# Antibody mutations against a Fis-like protein

How does an antibody cover oily side chains without stranding the polar groups beside them? That is the problem posed by this putative Fis-like DNA-binding protein from Betaproteobacteria, whose largely helical site mixes hydrophobic residues with amides and charges of both signs.

Target sequence: MMKQYFKDLDGEKPCDIYDMVVNCVEKPLLEVVMFHAQGNQTRAAELLGINRNTLRKKLQEHGIE

Starting antibody Fv: VH: EVQLVQSGAEVKKPGASVKVSCKASGYISGEDVLHWVRQAPGQGLEWIGGILNATSFSLYRRKFQGRVTMTADTSTSTVYMELSSLRSEDTAVYYCARIKNNDSETVWGQGTLVTVSS VL: DVQVTQSPSSLSASVGDRVTITCRSSQSIKSVSLGNYLSWYLHKPGKAPQLLIYEASNRASGVPDRFSGSGSGTDFTLTISSLQPEDFATYYCMQTFRAPYTFGQGTKVEIK

Co-folded model of the target and the binder:
């Protein structure tokens, strides 16, 4: 019984902690970057080192539109 | 075509607060930043801070930190700047602006005179 | 913070004179993709600032061709090739590369 309990804990995947953390930090990052870019997506994408289509998707996900 | 229309002139006593409005006549994107800039008599232009329209994320110049608050009401397309603990040195014309690195998207409000006098 | 330093603080000139105003940034304000984040403004009492030049060298709509901007990175120049009576005003450079946004201290162009 104790071995099975620890086995069950070992076998369980963590919840999506990576995605939760990324989403928590991503919004303030986008806010700072869009502020400095004067609302220009091309400038913001340059500052972040990502392509503009990826940036547009992230802005939509966070309600910055 | 966007225009920024500011509230009228204000006369305040030292220690009071003032809240200036800036209404956009036209579309303002949630990605846009609205800025506040002032000019005191005999002085140059001074950036106060800005607000990201969609989320109200704001940055202020350090000297105004703690005395200035910027807010946005997206339902009325209006941003506000409130300056508290007024001093005579705060007598100035206050401008709101959407500032871009291009001609067609940069627009300035007409300015609001705030006079702080005993 | 990015500082911009403008020179001169004031000048006296006659109609028809060539006027040159410089603006120096404490660090580069050039973007790889969008050029220089330096603007020139004209400001008269009782009026909103008027955009003259954006991206260091582009004239804004309706601005006469006697106004030109040049420079890149840290050193920028506004030139008025033949000063007109309506050009007596205060001129500002402004960087919009990084908040806090900063203006030069201004150059007052006065009639001689």
């Amino acid at each position: 019984m104790m071995k099975q309990y620890f086995k069950d804990l070992d076998g369980e995947k963590p919840c999506d902690i990576y995605d939760m953390v990324v989403n928590c930090v991503e919004k303030p990052l986008l806010e700072v970057v869009m502020f400095h870019a004067q609302g220009n997506q091309t400038r913001a994408a340059e500052l972040l080192g990502i392509n503009r289509n990826t940036l547009r998707k992230k802005l939509q996900e966070h309600g910055i539109e | 075509e966007v225009q920024l229309v500011q509230s009228g002139a204000e006369v305040k006593k030292p220690g009071a607060s003032v809240k200036v409005s800036c209404k956009a006549s036209g579309y303002i994107s949630g990605e846009d930043v609205l800025h506040w800039v002032r000019q005191a008599p005999g002085q140059g232009l001074e950036w106060i801070g800005g607000i990201l329209n969609a989320t109200s994320f704001s940055l202020y110049r350090r000297k105004f930190q703690g005395r200035v608050t910027m807010t946005a009401d997206t339902s009325t397309s209006t941003v506000y700047m409130e300056l508290s603990s007024l001093r005579s040195e705060d007598t100035a014309v206050y401008y709101c602006a959407r500032i871009k690195n291009n001609d067609s998207e940069t627009v300035w409000g007409q300015g609001t005179l705030v006079t702080v006098s005993s | 913070d990015v500082q911009v330093t403008q020179s001169p603080s004031s000048l006296s000139a006659s109609v028809g004179d060539r006027v040159t105003i410089t603006c120096r940034s404490s660090q580069s304000i050039k973007s790889v993709s969008l050029g220089n984040y330096l603007s020139w403004y004209l400001h008269k009492p009782g009026k909103a600032p008027q955009l003259l030049i954006y991206e260091a060298s582009n004239r804004a709509s309706g601005v006469p061709d006697r106004f030109s901007g040049s420079g890149s990175g840290t050193d920028f120049t506004l030139t008025i090739s033949s000063l007109q009576p309506e050009d007596f005003a205060t001129y500002y450079c402004m960087q919009t590369f990084r908040a806090p946004y900063t203006f030069g201290q201004g150059t007052k162009v006065e009639i001689k």

All structures and binding outcomes here are computational estimates, and none has been measured. Numbering is sequential along each chain. Antibody residues are marked VH or VL, and unmarked residues belong to the target. Each mutant is made from, and compared with, the best design so far, called the baseline.

1. What does VH G50D do in CDR-H2? Prediction: the mutant is far less likely to bind, by the model. The glycine grazes target Phe35, and with aspartate no reliable complex emerges. Plausibly this spot cannot accommodate the added bulk or charge. The baseline stands.

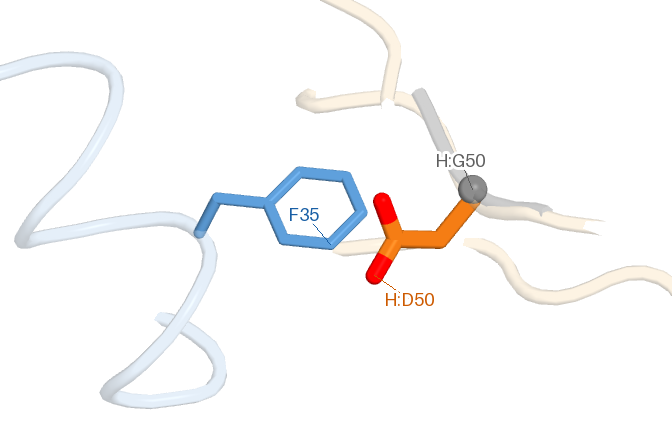
VH G50D laid onto the baseline's pose near target Phe35, with the old residue gray, the new one orange and the target blue. The close-ups each come from a single predicted structure, whose polar contacts are dashed; a bond that most other predictions lack is treated as absent in the text.

2. Can histidine stand in for phenylalanine in VH F57H? Prediction: the mutation is expected to diminish binding, and is dropped. This CDR-H2 phenylalanine lies against target Glu31, Val32 and Phe35. The mutant cannot be placed with confidence, but a smaller, more polar ring probably suits that stretch of helix less well.

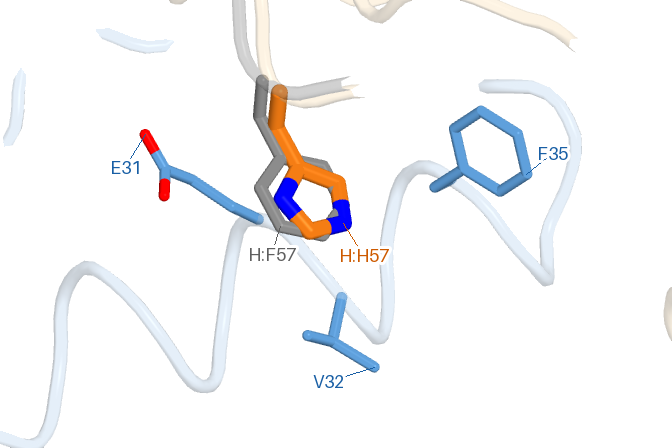
VH F57H beside target Glu31, Val32 and Phe35.

3. What happens when VH E31L removes a charge from CDR-H1? Prediction: the mutation is beneficial, and this mutant becomes the baseline. Glutamate rests against target Met34, Gln41 and Ile64, hydrogen bonding to Gln41. Leucine keeps those neighbours without the bond, and backbone-mediated bonds to target Glu65 and Glu46 disappear elsewhere. A hydrocarbon side chain beside methionine and isoleucine apparently outweighs these losses, perhaps because a carboxylate is costly to pull out of water.

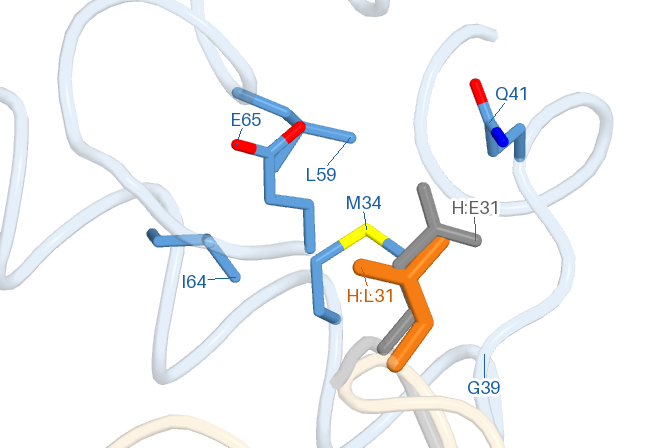
VH E31L among target Met34, Gln41, Leu59 and Ile64.

4. How do VH K100P, VH N102G and VL Y37L fare together? Prediction: they boost modelled binding, and all are carried forward. Proline gives up lysine's hydrogen bond to the target Gln38 backbone, glycine brushes Arg43 where asparagine brushed Asn40, and leucine loses tyrosine's bond and packing with Arg43. Meanwhile VH Asn101 bonds to the Gln38 backbone, VH Ile99 meets Gln38, and VH His35 meets target Phe35. CDR-H3 may be settling into a better shape, though no single mutation can take the credit.

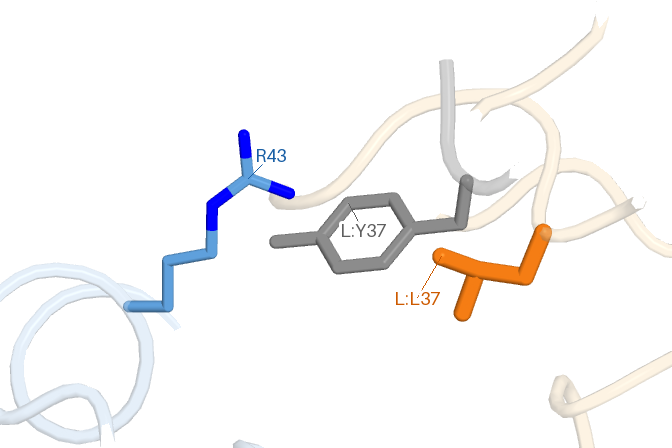
VL Y37L near target Arg43.

5. What about VH P100F, VH N101H and VL S33K? Prediction: strongly deleterious, so the baseline stays. Phenylalanine contacts target Gln38 more fully than proline, and lysine, like serine, lies against Glu46. Histidine exchanges asparagine's hydrogen bonds with Gln38 and Asn40 for one to the His36 backbone. Disturbing that polar network may be the cost, although the mutations are not separated.

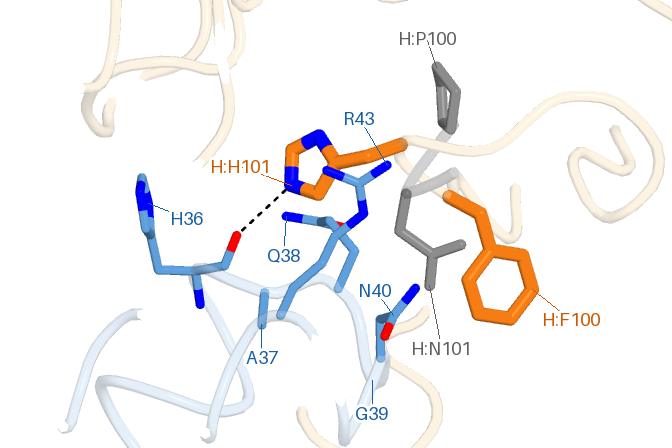
VH N101H and P100F near target His36, Gln38, Asn40 and Arg43.

6. Does shortening a CDR-H2 side chain by VH I51V matter? Prediction: the mutation is neutral, and is not kept. Both residues only skim target Phe35, so the missing carbon probably does little at the interface.

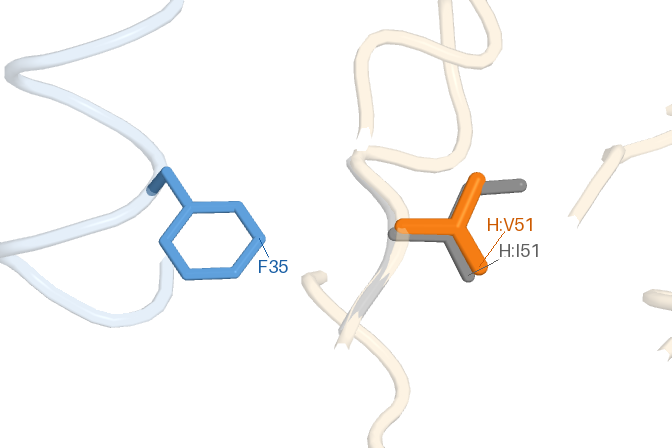
VH I51V beside target Phe35.

7. What follows from VH G30N, VL V32S and VL R98I? Prediction: the mutant is about as likely to bind as the baseline, which remains. The glycine's faint contact with target Glu65 goes, and neither VL position holds the target steadily before or after. These positions seem peripheral.

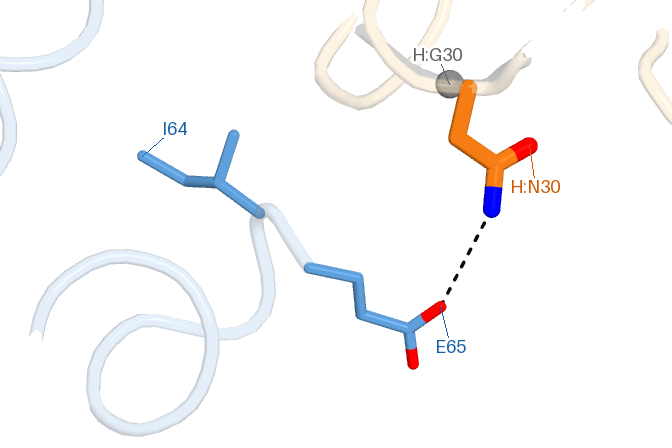
VH G30N near target Ile64 and Glu65.

8. How does an aromatic ring fare in VH G50F? Prediction: it greatly diminishes modelled binding, and is discarded. Where glycine sits lightly against target Phe35, phenylalanine yields no trustworthy arrangement. Since both a charged and a hydrophobic replacement do badly, lack of room is the likelier explanation.

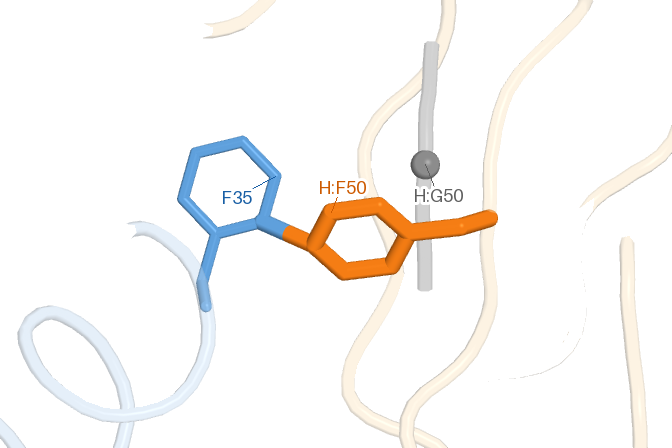
VH G50F beside target Phe35.

9. What comes of VH L59V, VH I99L and VL L34G? Prediction: this mutant is more likely to bind, by the model, and takes over as baseline. Valine still packs against target Phe35, VH Leu99 eases away from Gln38, and glycine surrenders leucine's packing against Arg43 and Leu47. Next door, VL Ser33 gains contact with Arg43 and a hydrogen bond to Glu46, while the VL Phe97 backbone bonds to His36. The benefit may come from neighbours seating better.

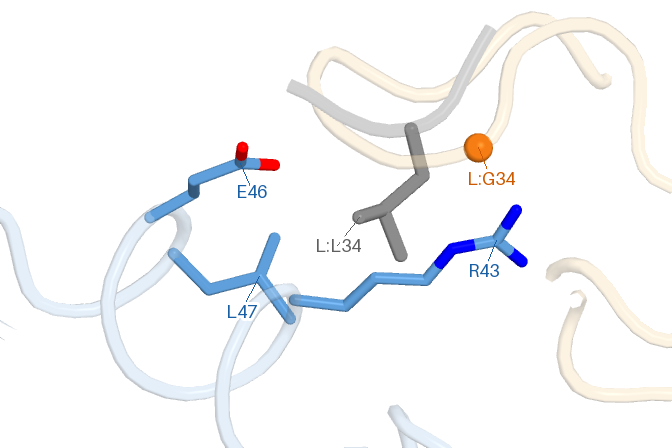
VL L34G near target Arg43, Glu46 and Leu47.

10. Now what of VH A54K, N101L and G102Y? Prediction: the combination is severely deleterious, and is left behind. Lysine keeps alanine's contact with target Ile64, and tyrosine leans on Arg43. Leucine touches Ala37 and Gln38, but the asparagine's hydrogen bonds to Gln38, Asn40 and Arg43 vanish. Added packing seems a poor substitute for those bonds.

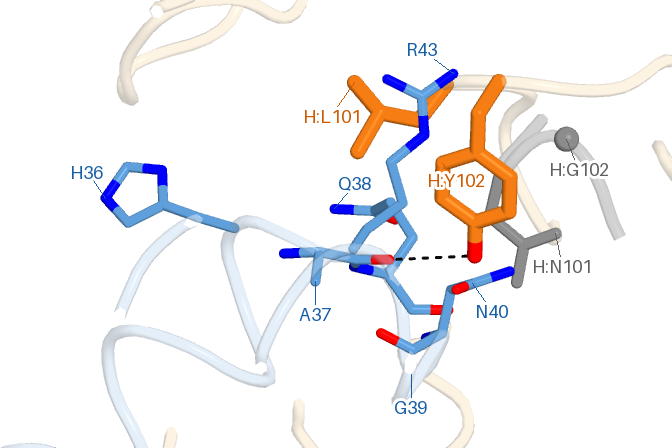
VH N101L and G102Y near target Ala37, Gln38, Asn40 and Arg43.

11. What if VH V59L restores the earlier leucine? Prediction: essentially no change, so valine stays. Either side chain covers target Phe35, which suggests that this position alone does not explain the gain in mutant 9.

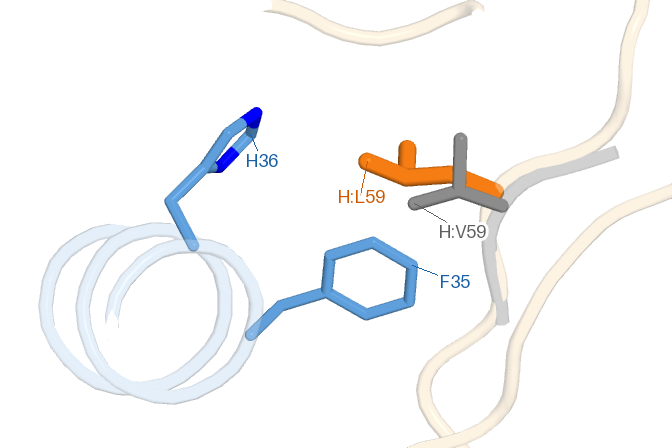
VH V59L beside target Phe35 and His36.

12. How does the interface respond to VH L52F, VL F97I and VL Y101F? Prediction: the set is neutral, and is not adopted. VH Phe52 adds target Ile64 to its contacts with Glu31 and Met34. In CDR-L3, the mutated positions lose hydrogen bonds to His36 and Gln38, but VL Phe101 packs against Phe35 and His36, and the VL Ala99 backbone bonds to His36. Gains and losses may cancel.

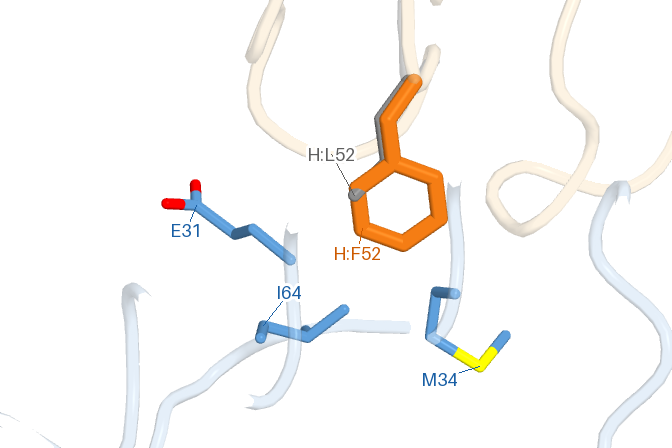
VH L52F among target Glu31, Met34 and Ile64.

13. What do VH L31Y, VH D103H and VL E55Q bring? Prediction: a mutant much less likely to bind, by the model, so the baseline holds. Tyrosine retains leucine's contacts and reaches target Glu65, while histidine, like aspartate, hardly meets Asn40. Glutamine forfeits the salt bridge from VL Glu55 to Arg43, and VH Asn101 loses some of its contacts. Lost charge pairing is a plausible cause, as is crowding by tyrosine.

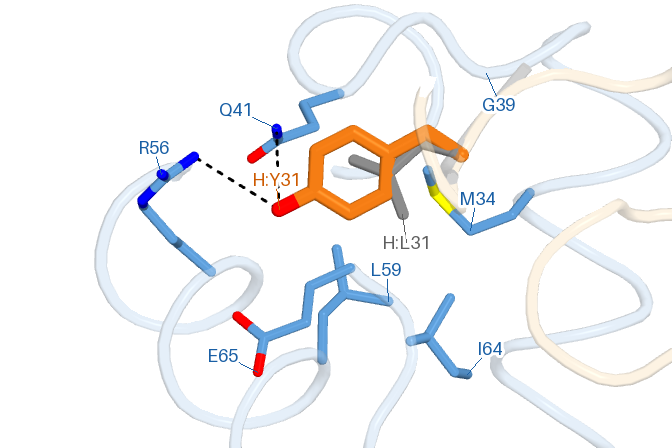
VH L31Y among target Met34, Gln41, Leu59, Ile64 and Glu65.

14. And VH I51Q and L52K, combined with VL Y101F? Prediction: these sharply diminish modelled binding, and none is kept. Glutamine remains marginal to target Phe35, lysine forms a salt bridge with target Glu31 while still touching Met34, and VL Phe101 again trades its Gln38 bond for packing. Since mutant 12 tolerates VL Y101F, suspicion falls on the polar replacements in CDR-H2, despite the new salt bridge.

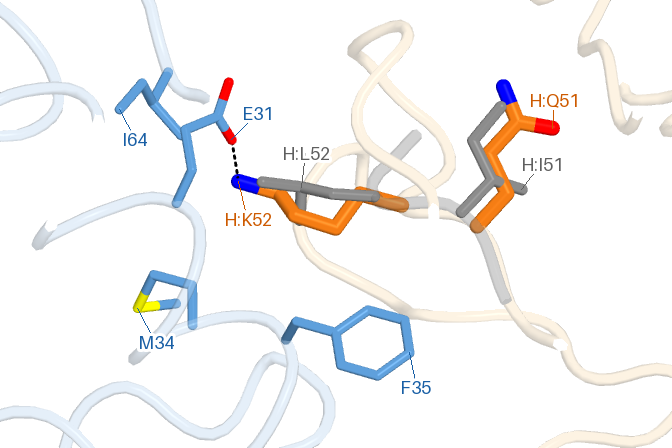
VH L52K and I51Q near target Glu31, Met34, Phe35 and Ile64.

15. What does putting leucine back with VL G34L do? Prediction: it is neutral, and glycine is retained. Packing against target Arg43 and Leu47 returns, while VL Ser33 loses its Arg43 contact and Glu46 bond, apparently an even trade. With mutant 11, this hints that VH I99L contributes to mutant 9, though it is not tested alone.

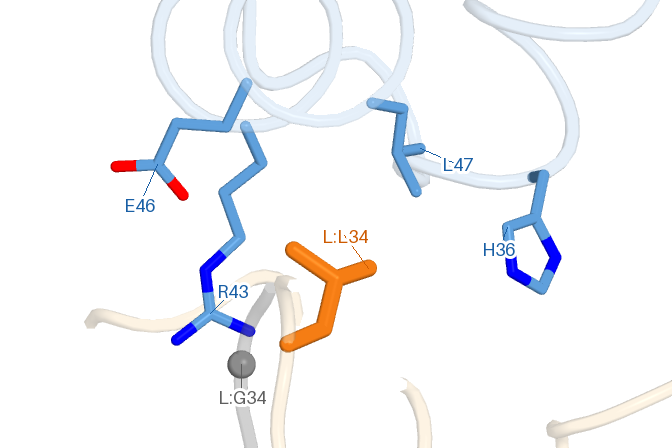
VL G34L near target Arg43, Glu46 and Leu47.

16. What is the effect of VH D103F in CDR-H3? Prediction: it is deleterious, so aspartate stays. Both side chains scarcely reach target Asn40, so direct contacts do not explain the result. The effect may be indirect, since VH Asn101 loses packing against Asn40 and VL Ser33 loses its Arg43 contact and Glu46 bond.

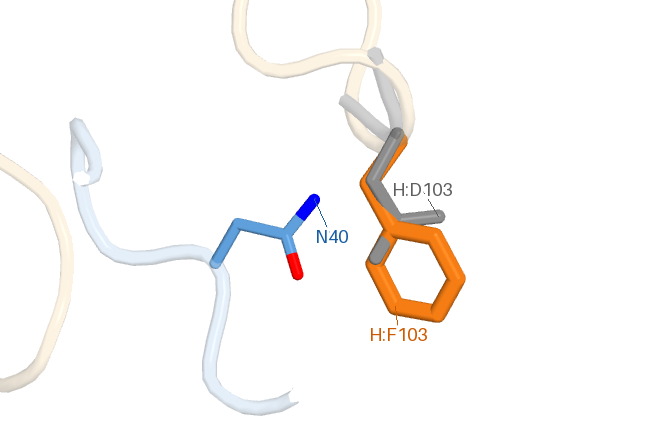
VH D103F beside target Asn40.

17. Where do VH L31W, G50P and N101D lead? Prediction: the mutant is far less likely to bind, by the model, and is set aside. The original residues face target Met34, Phe35 and Gln38 respectively, but the mutant gives no dependable structure to compare. Replacing VH Gly50 could suffice, judging from mutants 1 and 8, though the other mutations may contribute.

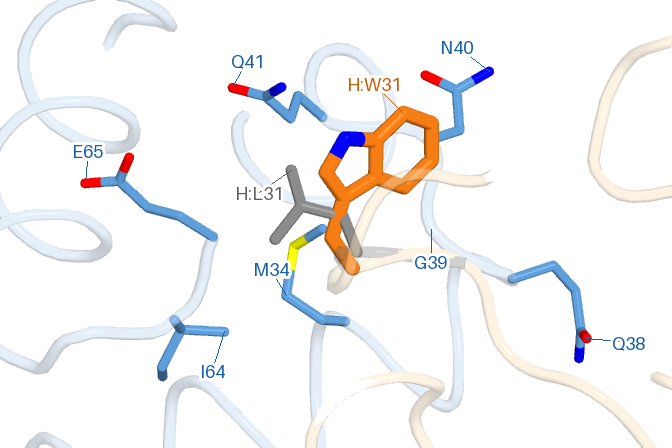
VH L31W laid onto the baseline's pose near target Met34, Gln41 and Ile64.

The best design overall is mutant 9, carrying VH E31L, L59V, I99L, K100P and N102G with VL L34G and Y37L. By the model, it is far more likely to bind than the starting antibody, and confidence in its predicted interface is moderate.

Final sequence: VH: EVQLVQSGAEVKKPGASVKVSCKASGYISGLDVLHWVRQAPGQGLEWIGGILNATSFSVYRRKFQGRVTMTADTSTSTVYMELSSLRSEDTAVYYCARLPNGDSETVWGQGTLVTVSS VL: DVQVTQSPSSLSASVGDRVTITCRSSQSIKSVSGGNLLSWYLHKPGKAPQLLIYEASNRASGVPDRFSGSGSGTDFTLTISSLQPEDFATYYCMQTFRAPYTFGQGTKVEIK

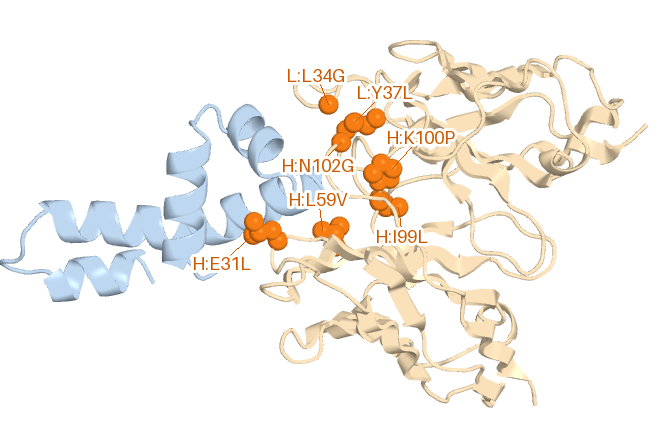
The whole final complex, with the target pale blue, the antibody pale orange and side chains that differ from the start as orange spheres.

So what does this target want? The predictions favor hydrophobic cover for its oily surface: leucine at VH 31 against target Met34, Leu59 and Ile64, phenylalanine at VH 57 and valine or leucine at VH 59 against Phe35, and a nonpolar residue at VH 52 beside Met34. For its polar surface, they favor asparagine at VH 101, hydrogen bonding to the Gln38 and Asn40 loop, and glutamate at VL 55 opposite Arg43. The evidence for VH 52, VH 101 and VL 55 comes only from combined mutations.

The predictions argue against replacing VH Gly50, putting glutamate at VH 31 or histidine at VH 57, and exchanging VH Asp103 for an aromatic ring. They also warn against accepting a mutation for one new contact without checking what its neighbours lose.